The target is an RNA polymerase sigma-70 region 2 domain-containing protein from Bacillaceae: MKINKQQLYDIITAKDQSAFELFYDQYEVFLYQTVRCQVSTTEEAERILEDTLKSLWNDPSLLNTFKESRLSLLLAKIIYSILFNPLEKMS

The starting design is a 66-residue minibinder: MSEEERRRFEAFLLQILGRIARNENSPAYVLAVEIFIDYFEEAGNEAGLAKAREVLEILERRRRRQ

The predicted pose of the binder on its target:
């Protein structure tokens, strides 16, 4: 039941929508809390979460932005980067 | 990552832990908190480690009641 970094990368690369929805169902509440601690409204947090997930779906190489293999921590790093460096993208 | 950015990121992780502790349990929380424990041990952040262990205890207690 645990989805690791490589499995998520493979899911997205294959465009496996059903598997991605399972990932979302498992991680949504954690990701929401991650964003919500830094923004003032539920609506802003949901927008940022949605945008983050769309970016990930469109570009699975985002999972390689940091040298972190532990998925929960990697996702926290990606969200941190988006929240604090929105105008300076890391390639 | 600069030392300042690392400290800010670790403060961010503490905020996530606080929200997890106050909200309805999820299997994803236990996984994340266990990973945060490993990270804080690796980083040598004793305050973060202590907090993450406290939150894991809260989550385990809640799981047994559900």
């Amino acid at each position: 039941m645990k989805i690791n970094k490589q499995q998520l990368y493979d899911i997205i690369t294959a465009k496996d929508q059903s598997a991605f929805e399972l990932f979302y169902d498992q991680y949504e509440v954690f990701l929401y809390q991650t964003v919500r601690c830094q923004v003032s409204t539920t609506e802003e947090a949901e927008r940022i979460l949605e945008d983050t997930l769309k970016s990930l779906w469109n570009d699975p190489s985002l999972l390689n932005t940091f040298k972190e293999s532990r998925l929960s921590l990697l996702l926290a790093k990606i969200i941190y980067s988006i929240l604090f460096n929105p105008l300076e993208k890391m390639s | 990552m600069s030392e300042e950015e690392r400290r800010r990121f670790e403060a961010f992780l503490l905020q996530i832990l606080g929200r997890i502790a106050r909200n309805e349990n999820s299997p994803a929380y236990v996984l994340a908190v266990e990973i945060f424990i490993d990270y804080f041990e690796e980083a040598g952040n004793e305050a973060g480690l202590a907090k993450a262990r406290e939150v894991l205890e809260i989550l385990e207690r809640r799981r047994r009641r559900q």

The site is mostly helical. One stretch of the target presents V29, F30, Q33, T34, C37 and Q38, and another presents S72, L73, A76, K77 and Y80, with K2 and R70 adding positive charge from loops. The binder's first helix lays F9, F12, L13 and I16 across these stretches, while its second brings Y29, A32, I35, F36 and Y39. The structures and binding effects are all predictions and may be mistaken. Each design is made from the best so far, called the parent, and compared with it.

## Design 1: R8Y and L13Y

Together, R8Y and L13Y in the first helix give a large predicted loss. R8 only grazes target Y80, whereas Y8 hydrogen-bonds to target Q38. L13 rests on target L73, but Y13 meets target F30 and hydrogen-bonds to T34, and the binder sits differently. The rings may not fit the original arrangement, though neither can be blamed alone.

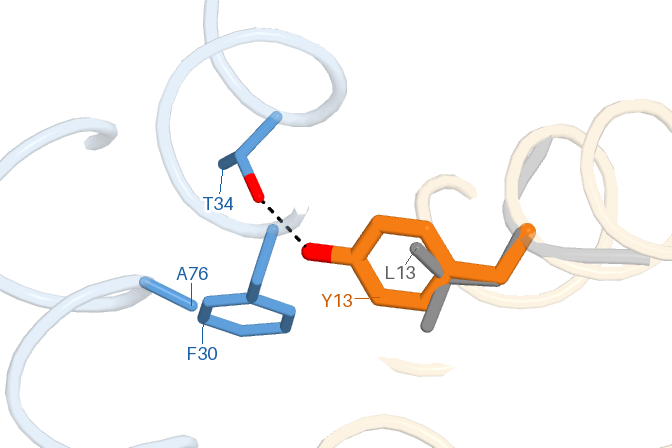
L13Y with target F30, T34 and A76, the old binder laid onto the new pose; the old side chain is gray, the new one orange and target residues blue. Only one of the repeated predictions is pictured each time, with dashes for its possible hydrogen bonds; the discussion ignores those that don't recur across predictions.

## Design 2: A28N and L31Q

With A28N and L31Q in the second helix, the design is much less likely to bind, by the model. A28 lightly brushes target Q26, Y27 and F30, while N28 finds no steady partner. Position 31 moves from target K2 to Q26. The pose changes again, suggesting that this polar pair seats the helix poorly.

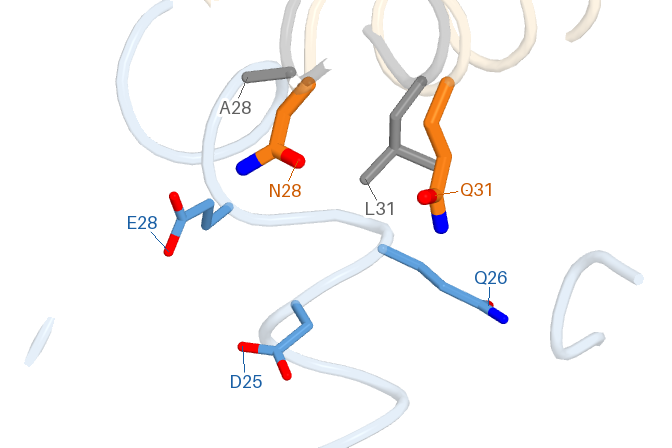
L31Q and A28N with target D25, Q26 and E28, the old binder laid onto the new pose.

## Design 3: F36M

F36M, in the second helix, is predicted to destabilize the complex greatly. The phenylalanine spans target F30 and L73, linking the two stretches of the site, while methionine keeps only F30. Target L73 also loses binder F9, though it gains I35. A flexible chain seems a poor substitute for the broad ring.

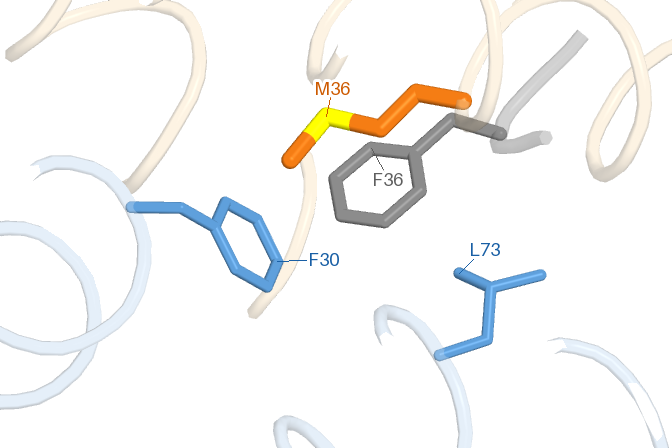
F36M with target F30 and L73.

## Design 4: R8L and R19S

The first-helix pair R8L and R19S comes out behind in the prediction. Either residue at position 8 merely skims target Y80. S19 keeps the hydrogen bond to target Q33 but gives up arginine's packing against Q33, R36 and C37, and binder F12 and Q15 also lose C37. Lost packing may outweigh relief from the like charge of target R36, but the mutations are not separated.

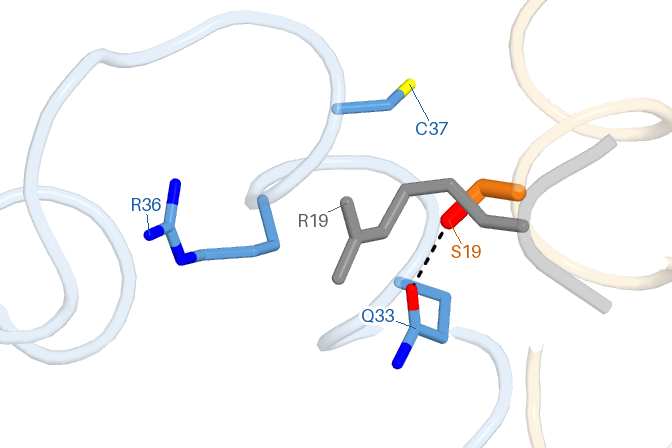
R19S with target Q33, R36 and C37.

## Design 5: F12L

The predicted effect of F12L is strongly negative. From the first helix, F12 reaches target T34, C37, Q38, A76 and Y80. With leucine the binder cannot be placed reliably, so there are no new contacts to interpret. The ring probably serves as an anchor.

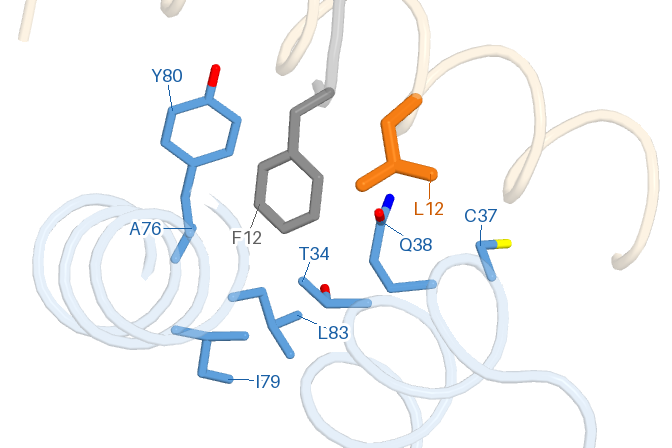
F12L with target T34, C37, Q38, A76, I79, Y80 and L83.

## Design 6: I35Q

I35Q, in the second helix, brings a predicted gain and becomes the parent. Isoleucine simply leans on target R70. Glutamine keeps that contact, adds target L73 and hydrogen-bonds to target S72, including its backbone. Elsewhere, binder I16, S26 and A28 gain packing while F9, F12 and Y29 lose some. Giving the target's serine a polar partner plausibly explains the improvement.

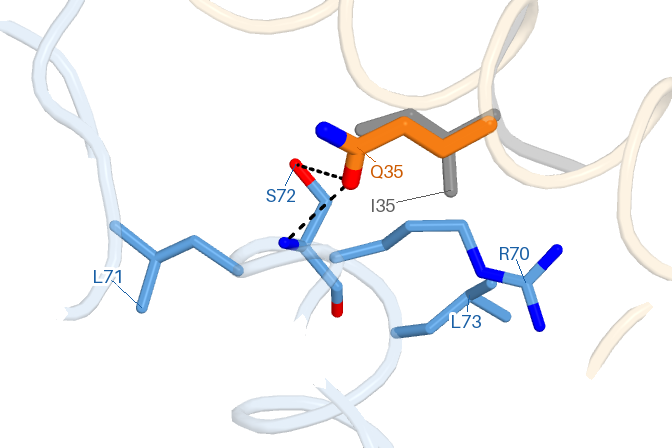
I35Q with target R70, L71, S72 and L73.

## Design 7: M1E

M1E leaves the prediction essentially unchanged, and the parent stays. Neither methionine nor glutamate makes a lasting target contact from the binder's N-terminal loop, so the acid has no evident partner.

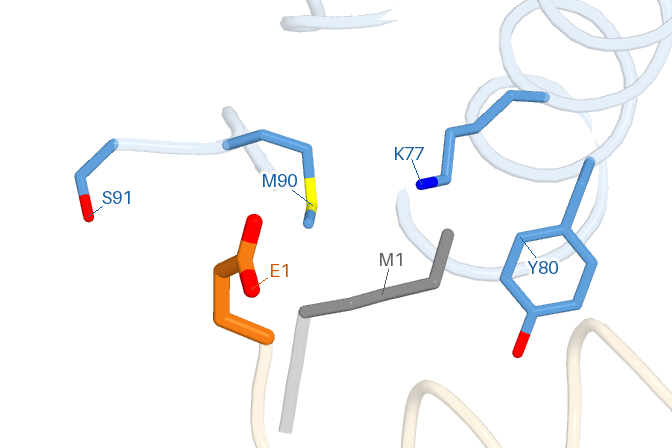
M1E with target K77, Y80, M90 and S91.

## Design 8: M1K

The opposite charge, M1K, comes out level in the prediction and is not kept. Lysine also finds no steady hold on the target, suggesting that side-chain charge matters little at this terminus.

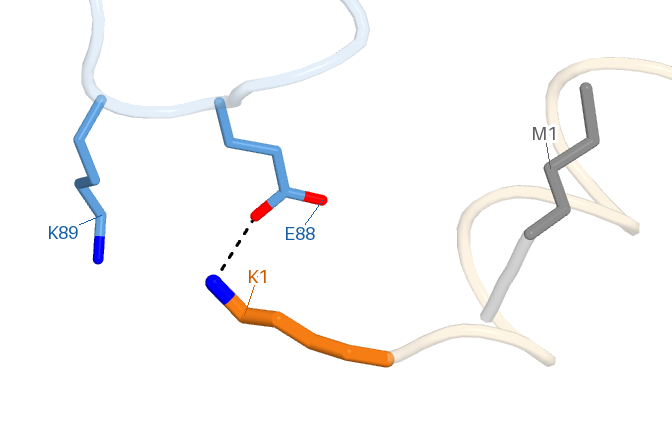
M1K with target E88 and K89, the old binder laid onto the new pose.

## Design 9: M1F

M1F makes the design less likely to bind, by the model. Unlike methionine, the ring settles against target F66, K77 and Y80. Added packing would ordinarily look helpful, so the contacts do not explain this loss.

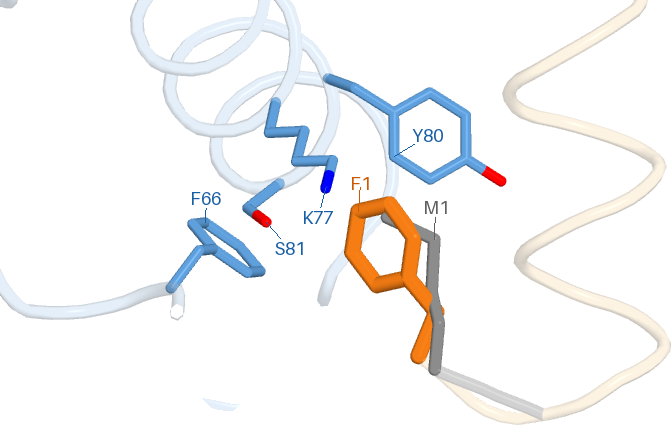
M1F with target F66, K77, Y80 and S81.

## Design 10: I16V

The predicted effect of I16V in the first helix is neutral, and the parent keeps isoleucine. Valine touches the same target residues, T34 and C37, with minor rearrangements around target L73. A slightly smaller branched side chain apparently suffices.

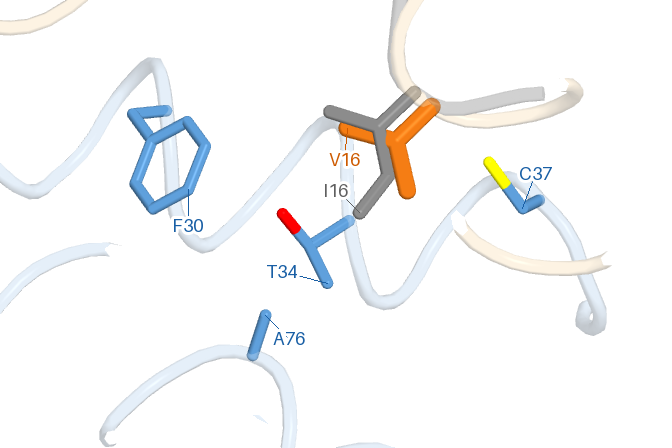
I16V with target F30, T34, C37 and A76.

## Design 11: R19A and L31R

R19A in the first helix and L31R in the second yield no clear predicted change, and neither is kept. Alanine gives up arginine's hydrogen bond to target Q33 and most of its packing, and target C37 loses binder F12, Q15 and I16. Binder N23 now bonds to Q33, perhaps compensating. R31 lies against target K2 as leucine does. R19 thus looks dispensable, at least in this combination.

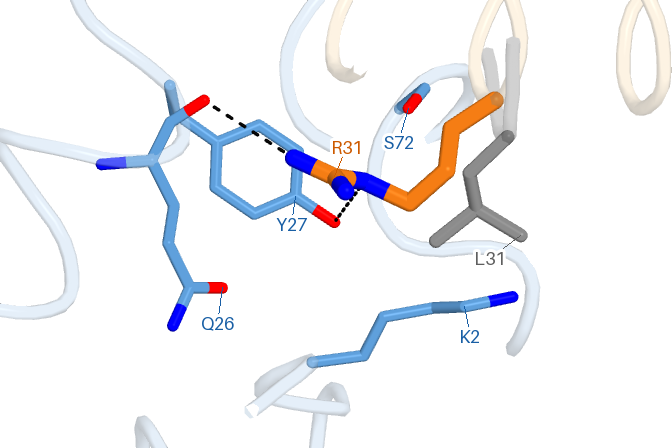
L31R with target K2, Q26, Y27 and S72.

## Design 12: A28I and A32N

A28I and A32N, in the second helix, finish about even with the parent in the prediction and are not carried forward. Position 28 trades target Y27 for V29, and its backbone bonds to target K2. N32 retains alanine's contact with target F30 and adds hydrogen bonds to target K2 and S72. These bonds may only repay the cost of taking polar groups out of water.

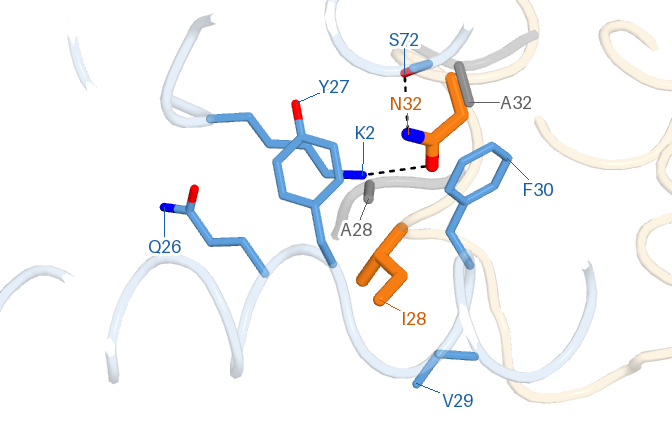
A32N and A28I with target K2, Q26, Y27, V29, F30 and S72.

## Design 13: A32L

A32L is predicted to destabilize the complex. Leucine reaches beyond target F30 to Y27 and S72, but binder I20, A28 and Q35 lose their respective contacts with target F30, Y27 and L73. Although the first helix gains other contacts, the extra bulk seems to displace useful neighbours.

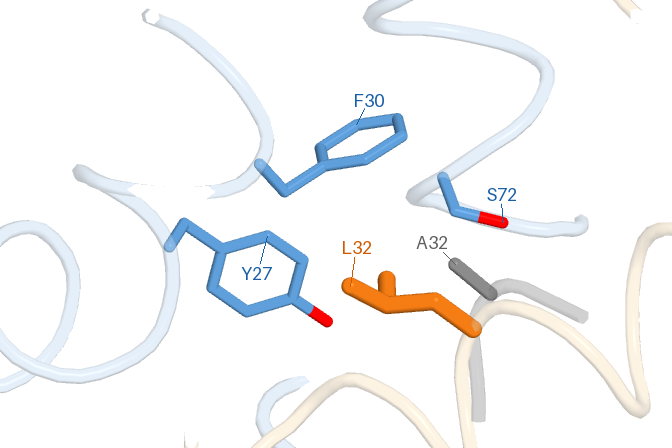
A32L with target Y27, F30 and S72.

## Design 14: Y29F and Q35D

Combining Y29F and Q35D in the second helix puts the design ahead in the prediction, making it the new parent. F29 covers target V29 and F30 as tyrosine does, without the hydroxyl. D35 keeps a hydrogen bond to target S72, loses the one to its backbone, and places a negative charge by target R70. Binder I16 gains target F30, N23 bonds to target Q33, and A28 forms a backbone-to-backbone hydrogen bond with target Q26. This design alone cannot apportion the credit.

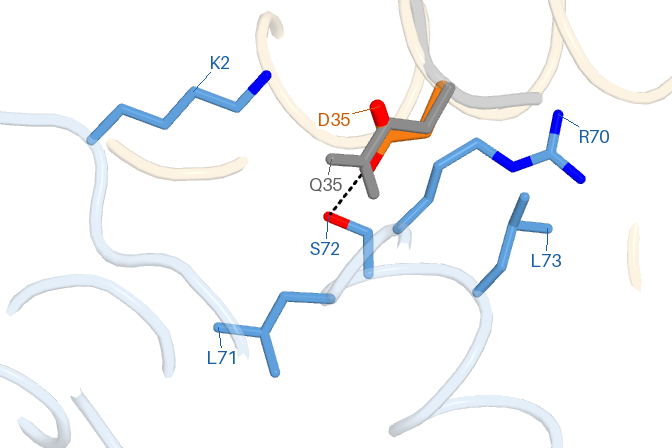
Q35D with target K2, R70, L71, S72 and L73.

## Design 15: N23L

N23L, in the loop between the first two helices, makes little predicted difference and is not kept. Leucine still lies against target Q33 but cannot form asparagine's hydrogen bond, which suggests that this bond is not essential.

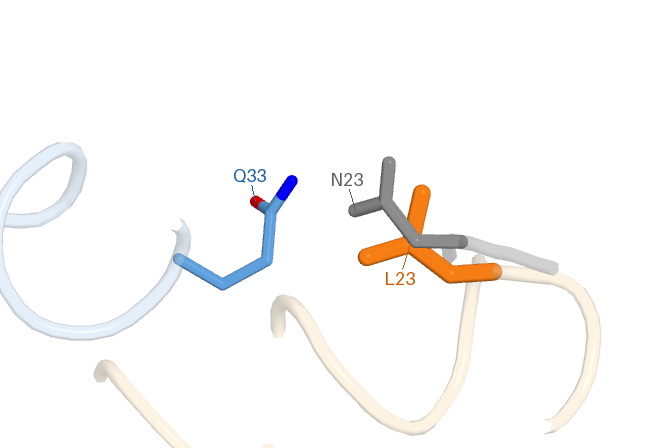
N23L with target Q33.

## Design 16: I20F and A32G

A large predicted loss follows from I20F in the first helix with A32G in the second. Both original residues contact target F30. F20 still does, but G32 scarcely reaches it. Binder I16 also loses F30, N23 its bond to target Q33, and P27 its contact with target Q26. The ring may crowd the site, while glycine removes packing and may loosen the helix.

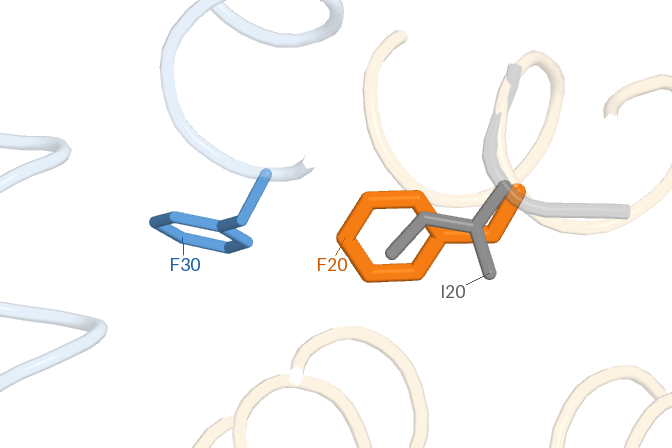
I20F with target F30.

## Design 17: D35Q

The reversion D35Q is neutral in the prediction, so the parent keeps aspartate. Glutamine regains the bond to the backbone of target S72, and both residues touch target R70 and L73. Since the two perform alike beside F29, the gain in design 14 probably owes more to Y29F, whose plain ring may better suit the nonpolar target V29 and F30.

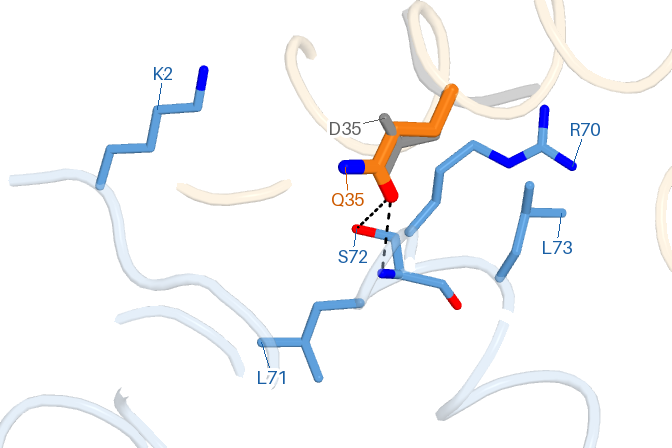
D35Q with target K2, R70, L71, S72 and L73.

## Design 18: I20F

On its own, I20F comes out behind in the prediction. The ring keeps isoleucine's contact with target F30, but binder I16, N23 and P27 lose the same contacts as in design 16. I20F is therefore enough to cause those changes, and the steeper loss there suggests that A32G does further harm.

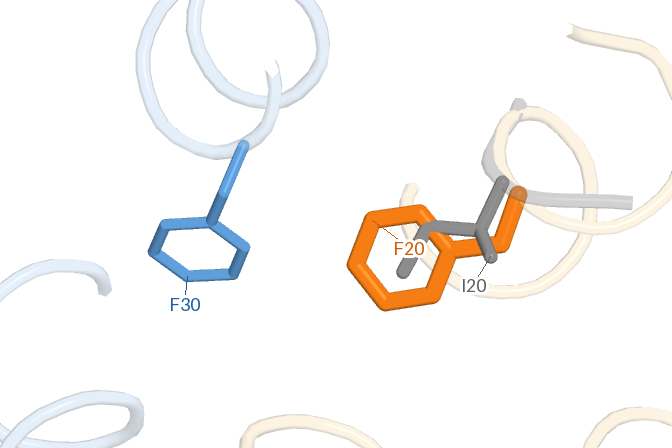
I20F with target F30.

## Design 19: L13M

With L13M in the first helix, the design is about as likely to bind as the parent, by the model, and leucine stays. Methionine keeps the contact with target L73, though binder F36 loses target F30. A nonpolar chain of similar size seems adequate here.

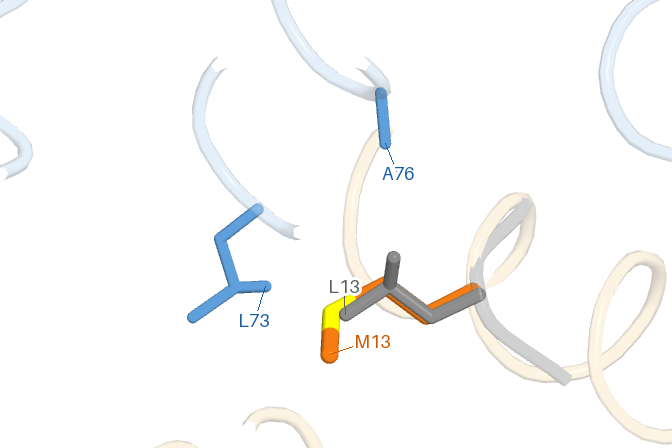
L13M with target L73 and A76.

## What the target wants

The best overall is design 14, which carries Y29F and I35D relative to the start: MSEEERRRFEAFLLQILGRIARNENSPAFVLAVEDFIDYFEEAGNEAGLAKAREVLEILERRRRRQ

It comes out far ahead of the starting design in the prediction, and its interface is modelled with confidence.

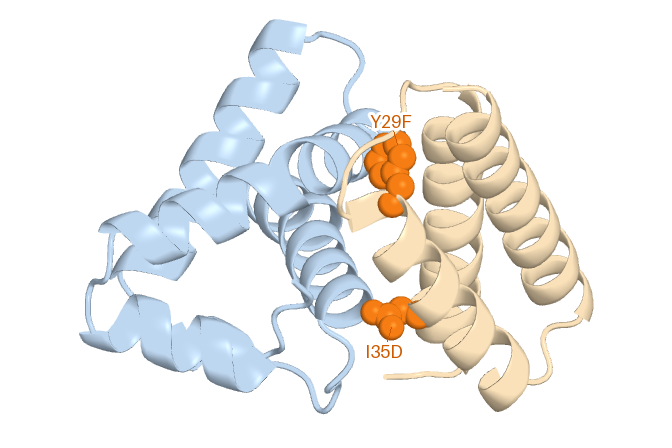
The whole final complex, with the target pale blue, the binder pale orange and side chains that differ from the start as orange spheres.

The predictions favor a nonpolar core joining both stretches of the site. Binder F12 supplies a ring between target T34, C37 and Y80, and F36 another between target F30 and L73; the nonaromatic replacement tried at each brings a large predicted loss. Binder F9 and Y39 also cover target L73, but are never varied. Medium-sized nonpolar side chains suit binder positions 13 and 16.

Around target F30, the predictions favor a close fit: isoleucine over phenylalanine at binder position 20, probably phenylalanine over tyrosine at 29, and alanine at 32, where asparagine is tolerated alongside A28I. At 35 they favor a polar partner for target S72, either glutamine or aspartate. Nearby, binder D38 and E42 form modelled salt bridges with target R70, though their contribution is untested.

The changes to avoid, by the model, are removing the core rings, adding hydrophobic bulk at binder positions 20 or 32, placing phenylalanine at the N-terminus, and probably putting glycine at 32. Extra contacts alone are no assurance of a predicted gain.